Designing a nanobody against a feather star protein

The target is a beta-microseminoprotein-like protein from Comatulida, possibly a single domain of it: MQPLIHIFFLLSVAEFTTSSNCWFSKGPCVNGKKEYRVGGRWRVRYDDHCEDCTCVKSGFACCPIPYPVDIPKSCAAIFDDKKCKYHVVRRDKPCIPCSRPVSYIG

The starting nanobody, numbered sequentially along its chain: EVQLVESGGGLVQPGGSLRLSCAASDYISSFRSIGWYRQAPGKGREFVAAIIGGGLLIYADSVKGRFTISRDNSKNTVYLQMNSLRAEDTAVYYCAAREYGSGPEPYWGQGTQVTVSS

Structure prediction before any mutation:
């Protein structure tokens, strides 16, 4: 019984540990004063990024929303904090999307 | 405790350039985010630019194409190159950093004044 619980817990943690730039906090699942049960999800909004958090048995894990990587020097990422989205645009003409494919991680 | 010290502010004419520096007391590569905010008199603090995650550079819409954020890990310093400055860019500029696993509140520097005036 205990070994199966540990296996299931480790499988959940393994998914967490393979994610780039995610972080984990031991202890109660809280966002400010709001408390969540295991399986609860919430989003934390910052001016410069957003994170999606999930309550698990031993704490909670937060991962940044998918963000662009390897952006060409001719392009820039613009963050829309209201929609929690990145727009990758031409640096010289920011109304135009980046003309090169952009990879995302997260 | 993380300490952030800004420098490089000053008086500049419209269309001019300034480069701000933020020296950190801890390795800047270890921060979840580090970047710049600004506050004009009588207004709230607004986001300018940041480096997040694995090195993503992000900008507010108001500064895109004019400002460039960068870092030098060997000097433990983040830079904000400000070009084509306008009167609207006049503000106190703050460096801010967030650590992994800490709460949502950033560490703030003391700020450096940028004034764009004829």
């Amino acid at each position: 019984m205990q070994p199966l619980i540990h296996i299931f817990f480790l499988l959940s943690v393994a998914e967490f540990t393979t994610s780039s730039n995610c972080w984990f906090s031991k202890g109660p699942c809280v966002n400010g004063k709001k408390e969540y049960r295991v399986g609860g999800r919430w989003r934390v909004r910052y001016d410069d990024h957003c994170e999606d958090c999930t309550c698990v048995k031993s704490g909670f894990a937060c991962c940044p929303i998918p963000y662009p990587v390897d952006i060409p020097k001719s392009c820039a990422a613009i963050f829309d904090d209201k929609k929690c989205k990145y727009h990758v645009v031409r640096r010289d003409k920011p109304c135009i999307p980046c003309s090169r494919p952009v990879s995302y991680i997260g | 405790e993380v300490q952030l010290v800004e420098s490089g502010g000053g008086l500049v004419q419209p269309g001019g350039s300034l480069r701000l520096s933020c020296a950190a007391s801890d390795y800047i590569s270890s921060f979840r985010s580090i970047g710049w905010y600004r506050q004009a008199p009588g207004k709230g603090r607004e986001f300018v630019a940041a480096i997040i995650g694995g090195g993503l550079l992000i900008y507010a819409d108001s500064v895109k194409g004019r400002f460039t954020i960068s870092r030098d890990n060997s000097k433990n310093t983040v830079y904000l190159q400000m070009n084509s400055l306008r009167a609207e860019d006049t503000a106190v500029y703050y460096c801010a950093a967030r650590e992994y696993g800490s709460g949502p509140e950033p560490y703030w520097g003391q700020g450096t004044q940028v004034t764009v005036s004829s």

The target site includes strand residues such as W23, V44, E51, F60, A77, F79 and Y86, and loop residues such as N21, Y46 to H49, Y67 and R91. All structures and outcomes here come from computer prediction, not measurement. Mutated residues belong to the nanobody, and their partners to the target. Each mutant is made from, and compared with, the working design, the best so far. At first this is the starting nanobody, which the model cannot place reliably on the target.

1. Problem: If I52→L + G54→L + L56→R were made in CDR2, where no contacts are yet established, would predicted binding suffer? Solution: Yes, it would, and the mutant has no reliable placement either. Reshaping a side chain, replacing a flexible glycine and adding a charge could each contribute, but their effects cannot be separated.

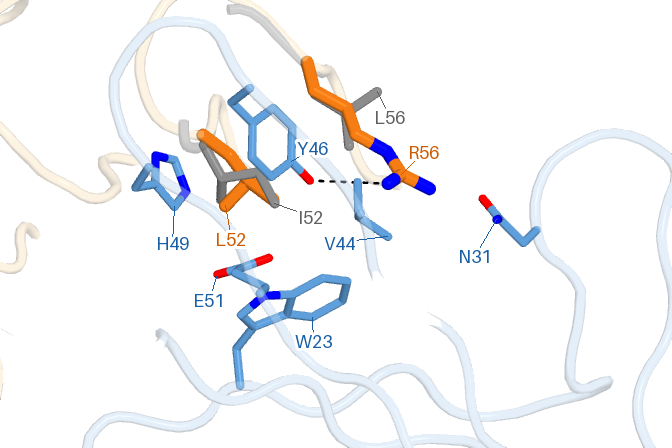
L56→R and I52→L near target W23, Y46 and H49, with the old binder laid onto the new pose; in all close-ups, old side chains are gray, new ones orange and target residues blue. The close-ups each come from a single predicted structure, whose polar contacts are dashed; the discussion ignores those that don't recur across predictions.

2. Problem: R98, in CDR3, has no known partner so far. After R98→K, how well does this binder bind? Solution: Probably less well, by prediction. Lysine keeps the charge but lacks arginine's broad hydrogen-bonding group. That may matter, though the docking is too uncertain to tell.

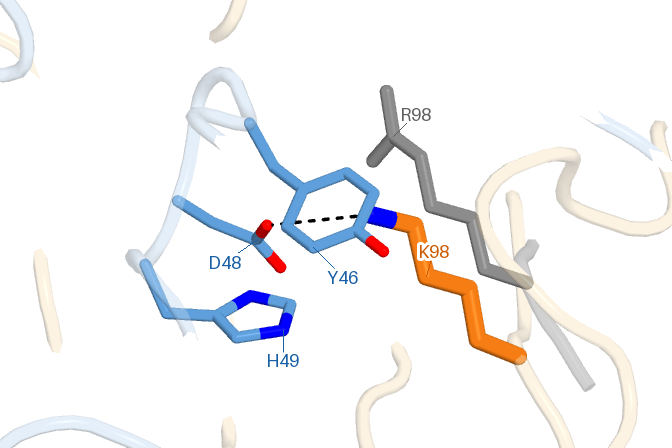
R98→K with target Y46, D48 and H49.

3. Problem: Is Y59→W, at a CDR2 position with no defined contacts yet, a gain-of-affinity mutation? Solution: No, it reduces predicted affinity. Tryptophan is bulkier and lacks the hydroxyl, but without a dependable complex neither difference can be blamed.

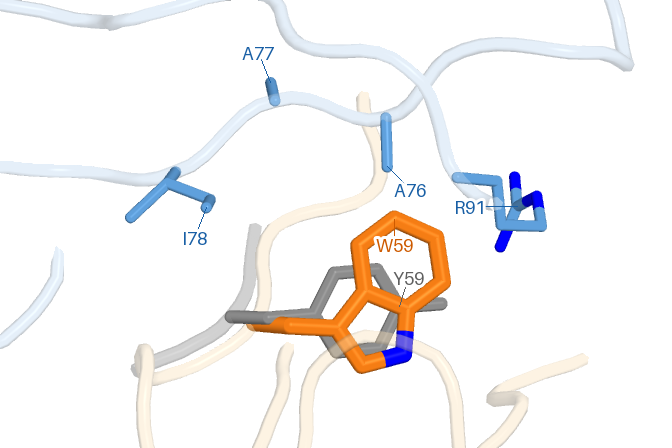
Y59→W with target A76, A77, I78 and R91.

4. Problem: The neighboring I58 also has no established partner. Would I58→N harm binding? Solution: Yes, the prediction is poorer. A polar amide replaces a hydrophobic side chain, and the nanobody remains unplaced, so no contact explains the loss.

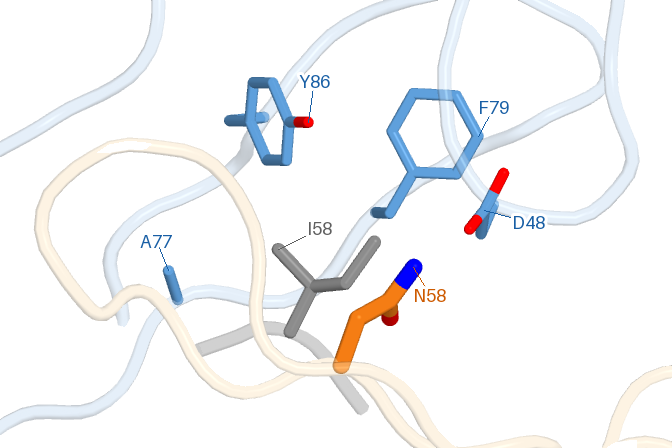
I58→N with target D48, F79 and Y86.

5. Problem: With the partners of R98 still unknown, how well does the nanobody bind after R98→H? Solution: It is expected to bind less well, and its position stays uncertain. Histidine is shorter and mostly neutral. Since lysine also loses, arginine's reach and shape may count as well as its charge.

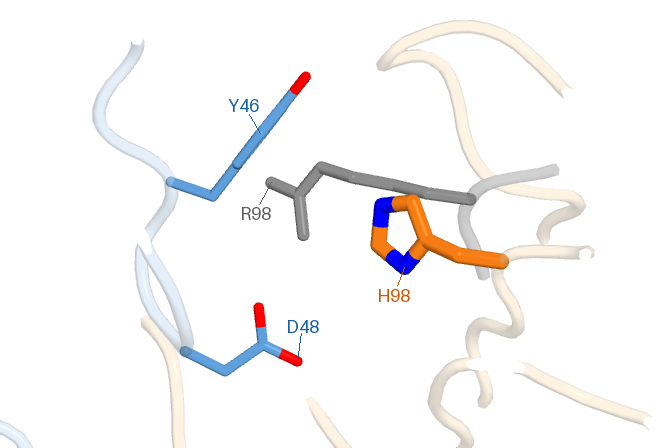
R98→H with target Y46 and D48.

6. Problem: Does G101→K, at a CDR3 glycine with no assigned contacts, raise affinity? Solution: No, computed affinity is about unchanged. The long, charged side chain brings no credible docking, and the starting nanobody remains the working design.

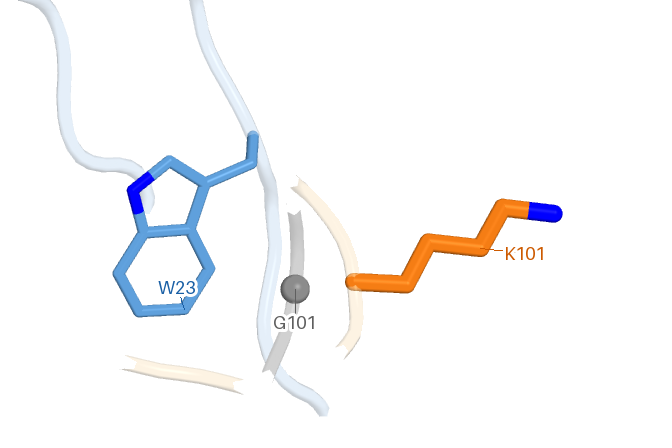
G101→K with target W23.

7. Problem: If I58→V were made, again at a CDR2 position without established contacts, would binding suffer? Solution: No, predicted binding would improve greatly. The nanobody now docks convincingly, with V58 against target F79 and Y86. Valine is isoleucine minus one methylene group. Given the loss with asparagine, this aromatic patch seems to suit a side chain that is both nonpolar and compact. The mutant becomes the working design.

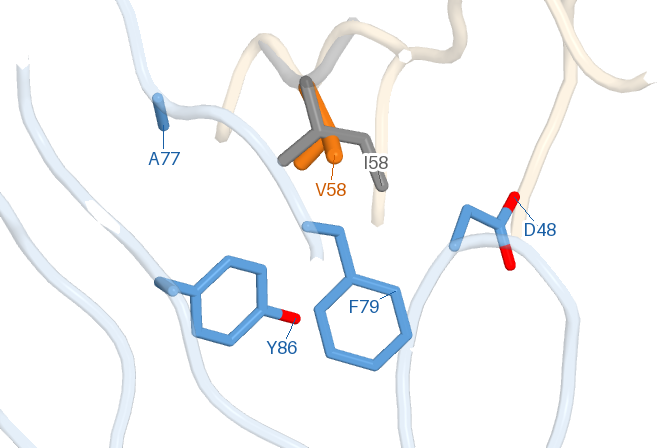
I58→V with target D48, F79 and Y86.

8. Problem: G53, in CDR2, hydrogen-bonds through its backbone to target N21. After G53→L, how well does this binder bind? Solution: Probably better, according to the model. L53 lies against N21, P64 and Y67, and the nanobody's I52 gains contact with target Y86. Leucine likely covers proline and tyrosine surfaces that glycine cannot reach. L53 joins V58 in the working design.

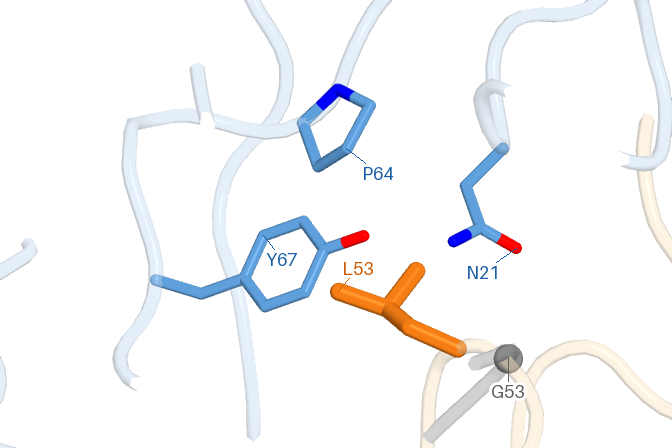
G53→L with target N21, P64 and Y67.

9. Problem: S102, in CDR3, makes no consistent contact with the target. Is S102→L a gain-of-affinity mutation? Solution: No, predicted affinity stays about level. Leucine reaches target W23 and F60, a sensible match for a hydrophobic side chain, yet this brings no clear benefit. The working design keeps serine.

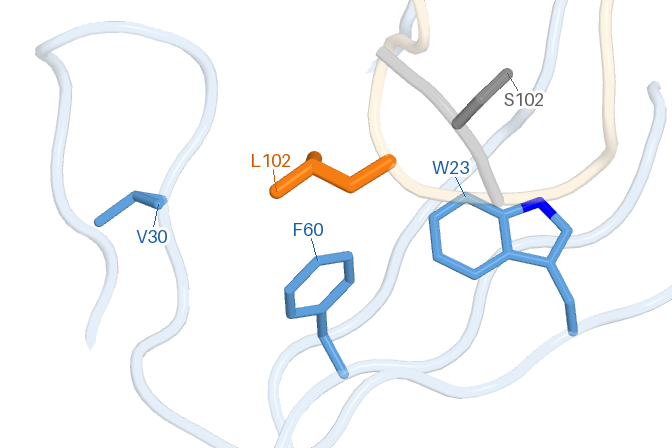
S102→L with target W23, V30 and F60, the old binder laid onto the new pose.

10. Problem: G54, in CDR2, only grazes target N21. If G54→P were made, would binding suffer? Solution: Yes, modelled binding would weaken, even though P54 rests against Y67. Proline restricts the backbone and cannot donate a backbone hydrogen bond, so the loop may need the freedom that glycine allows.

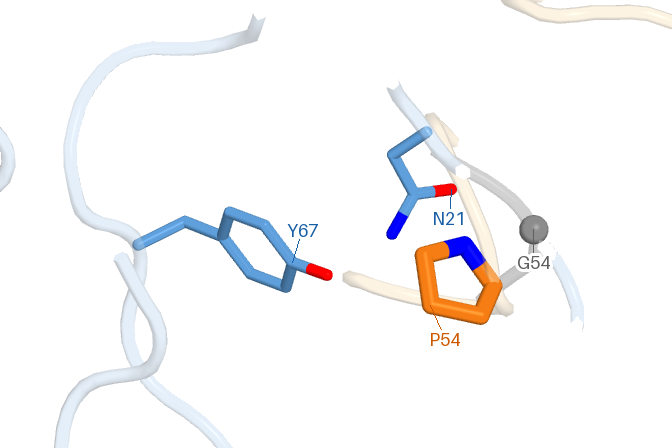
G54→P with target N21 and Y67.

11. Problem: In CDR2, I52 touches target D48, H49 and Y86; L53 touches N21, P64 and Y67; and L56 touches Y67, P68 and Y86. After I52→T + L53→V + L56→Y, how well does this binder bind? Solution: Far less well, by prediction. T52 hydrogen-bonds to the D48 backbone but leaves H49 and Y86, and V53 loses N21. Y56 gives up Y67, reaches I71 and A77, and hydrogen-bonds to the P68 backbone. The nanobody shifts, separating its V58 from Y86 and its Y59 from A76 and the A77 backbone. The new bonds apparently cannot repay the disturbed fit, though no single mutation can be blamed.

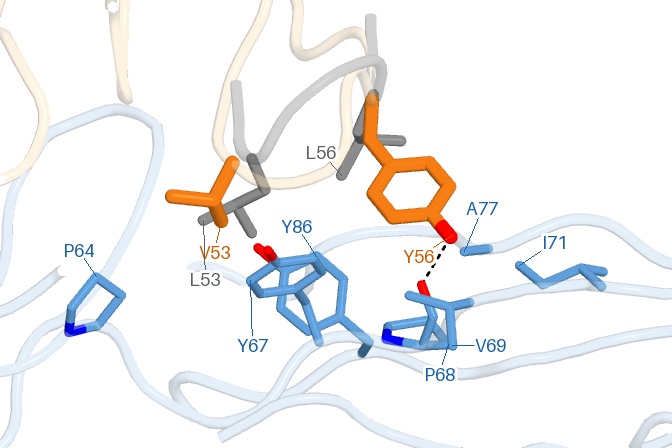
L56→Y and L53→V with target P64, Y67, P68, I71 and Y86, the old binder laid onto the new pose.

12. Problem: I52 sits against target D48, H49 and Y86. Does I52→Y alone raise affinity? Solution: No, predicted affinity falls sharply, and the model can no longer place the nanobody reliably. The space among these residues probably fits isoleucine closely and cannot take a long, rigid ring.

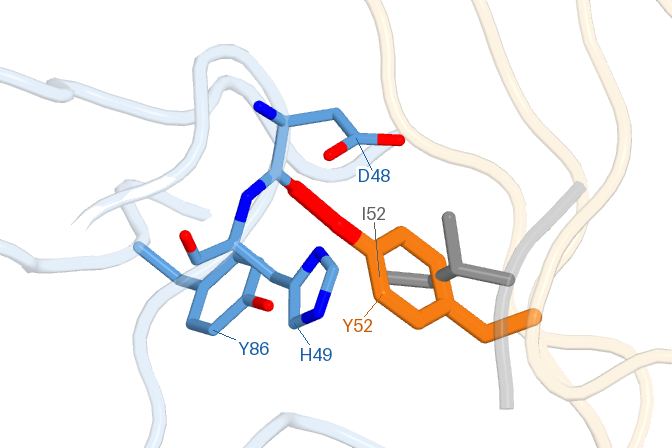
I52→Y with target D48, H49 and Y86.

13. Problem: S102 in CDR3 still lacks a lasting partner. If S102→D were made, would binding suffer? Solution: No, it is predicted to hold steady. D102 lies against target W23 and F60, as leucine did. Such different side chains faring alike suggests that this position contributes little in the present loop. Serine stays.

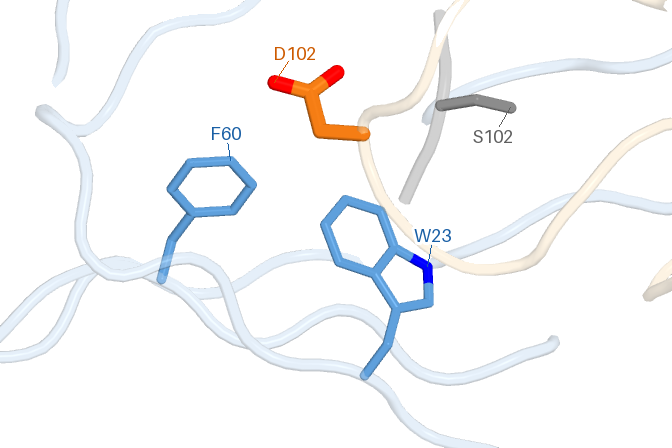
S102→D with target W23 and F60.

14. Problem: Y59, in CDR2, touches target A76, hydrogen-bonds to R91 and pairs its backbone with those of A77 and F79. After Y59→K, how well does this binder bind? Solution: Probably less well, the model indicates. K59 keeps the backbone pairing and meets I78, but loses A76 and the R91 bond, and sets a positive charge beside that arginine. Repulsion likely adds to the cost. Tryptophan also lost earlier, consistent with a preference for tyrosine's size and hydroxyl.

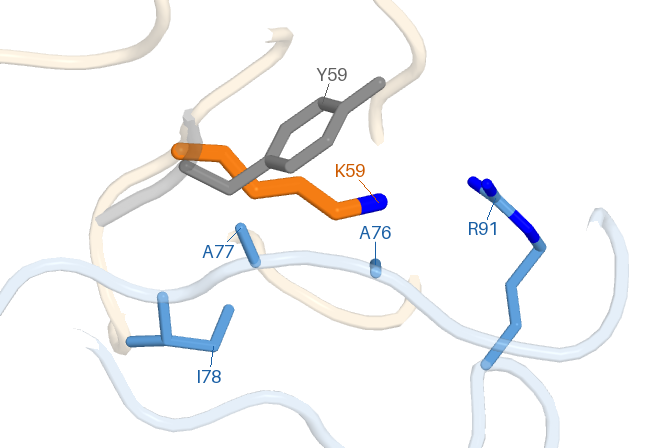
Y59→K with target A76, A77, I78 and R91.

15. Problem: In CDR1, R32 touches target H49 and forms a salt bridge with E51, while S33 hydrogen-bonds to D48. In CDR2, I52 contacts D48, H49 and Y86. Is R32→T + S33→T + I52→F a gain-of-affinity combination? Solution: No, it greatly reduces computed affinity. T32 loses hold of the target, T33 touches D48 without the hydrogen bond, and F52 trades D48 and Y86 for Y67. The nanobody's L53 also leaves P64, and its Y100 leaves N21. Lost polar bonds and another ring at position 52 are plausible causes, but their shares are unknown.

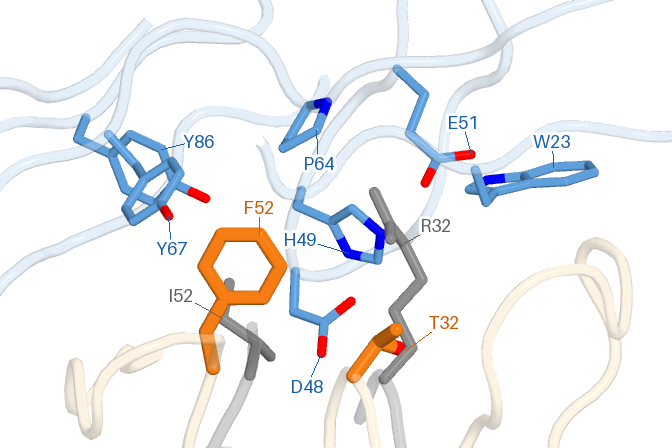
I52→F and R32→T with target D48, H49, E51, Y67 and Y86.

16. Problem: L57 in CDR2 just brushes target A77. In CDR3, Y100 touches and hydrogen-bonds to N21, while S102 has no stable contact. If L57→P + Y100→L + S102→L were made, would binding suffer? Solution: No, predicted binding would improve. P57 still only skims A77, but L100 lies on W23, and L102 on W23, V44 and F60. The nanobody's R98 gains a salt bridge to D48, and its G101 backbone bonds to Y46. V58 exchanges F79 for D48, and R32 leaves H49. The leucines may together seat CDR3 on the hydrophobic patch, but S102→L alone was neutral and the other mutations are untested singly, so the credit belongs to the set. All three are kept.

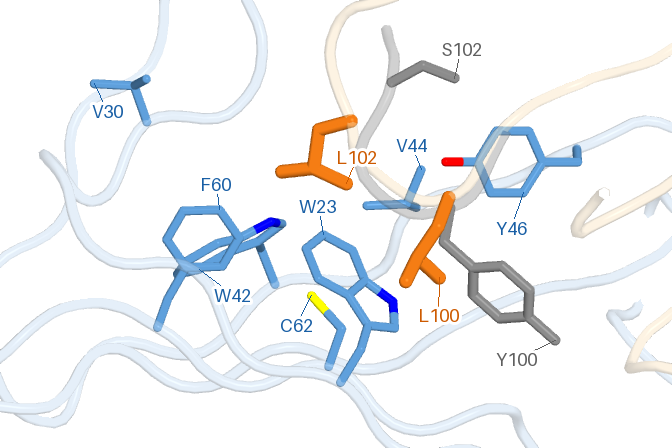
S102→L and Y100→L with target W23, V44, Y46 and F60, the old binder laid onto the new pose.

The best design overall carries G53→L + L57→P + I58→V + Y100→L + S102→L. It has a confidently modelled interface and is predicted to bind far better than the starting nanobody: EVQLVESGGGLVQPGGSLRLSCAASDYISSFRSIGWYRQAPGKGREFVAAIILGGLPVYADSVKGRFTISRDNSKNTVYLQMNSLRAEDTAVYYCAARELGLGPEPYWGQGTQVTVSS

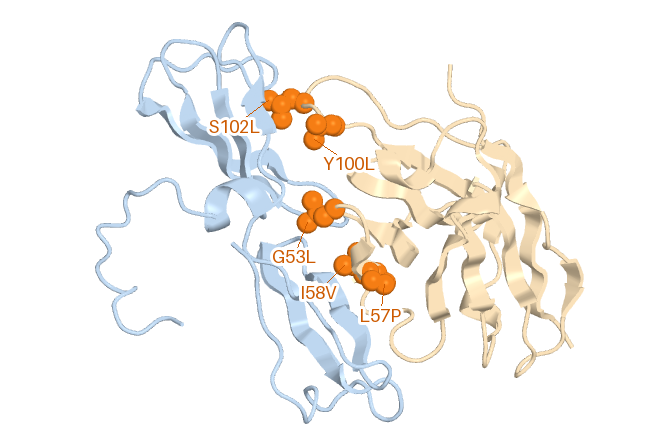
The final complex, with the target pale blue, the binder pale orange and side chains that differ from the start shown as orange spheres.

For this target, the predictions favor a closely fitting, nonpolar CDR2. That means isoleucine at 52 against target D48, H49 and Y86, leucine at 53 against P64 and Y67, leucine at 56 beside Y67 and P68, and compact valine at 58 against Y86. Glycine suits position 54, and tyrosine suits 59, where the backbone pairs with the target strand at A77 and F79. In CDR3, leucines at 100 and 102 cover the patch around target W23, with support only as a set that includes P57.

Polar contacts complete the modelled interface: the nanobody's R32 pairs with target E51, its S33 and R98 with D48, and its framework Y37 with D47. The predictions argue against aromatic rings at 52, proline at 54, asparagine at 58, lysine or tryptophan at 59, and lysine or histidine at 98. They also discourage trading established CDR2 packing for new hydrogen bonds.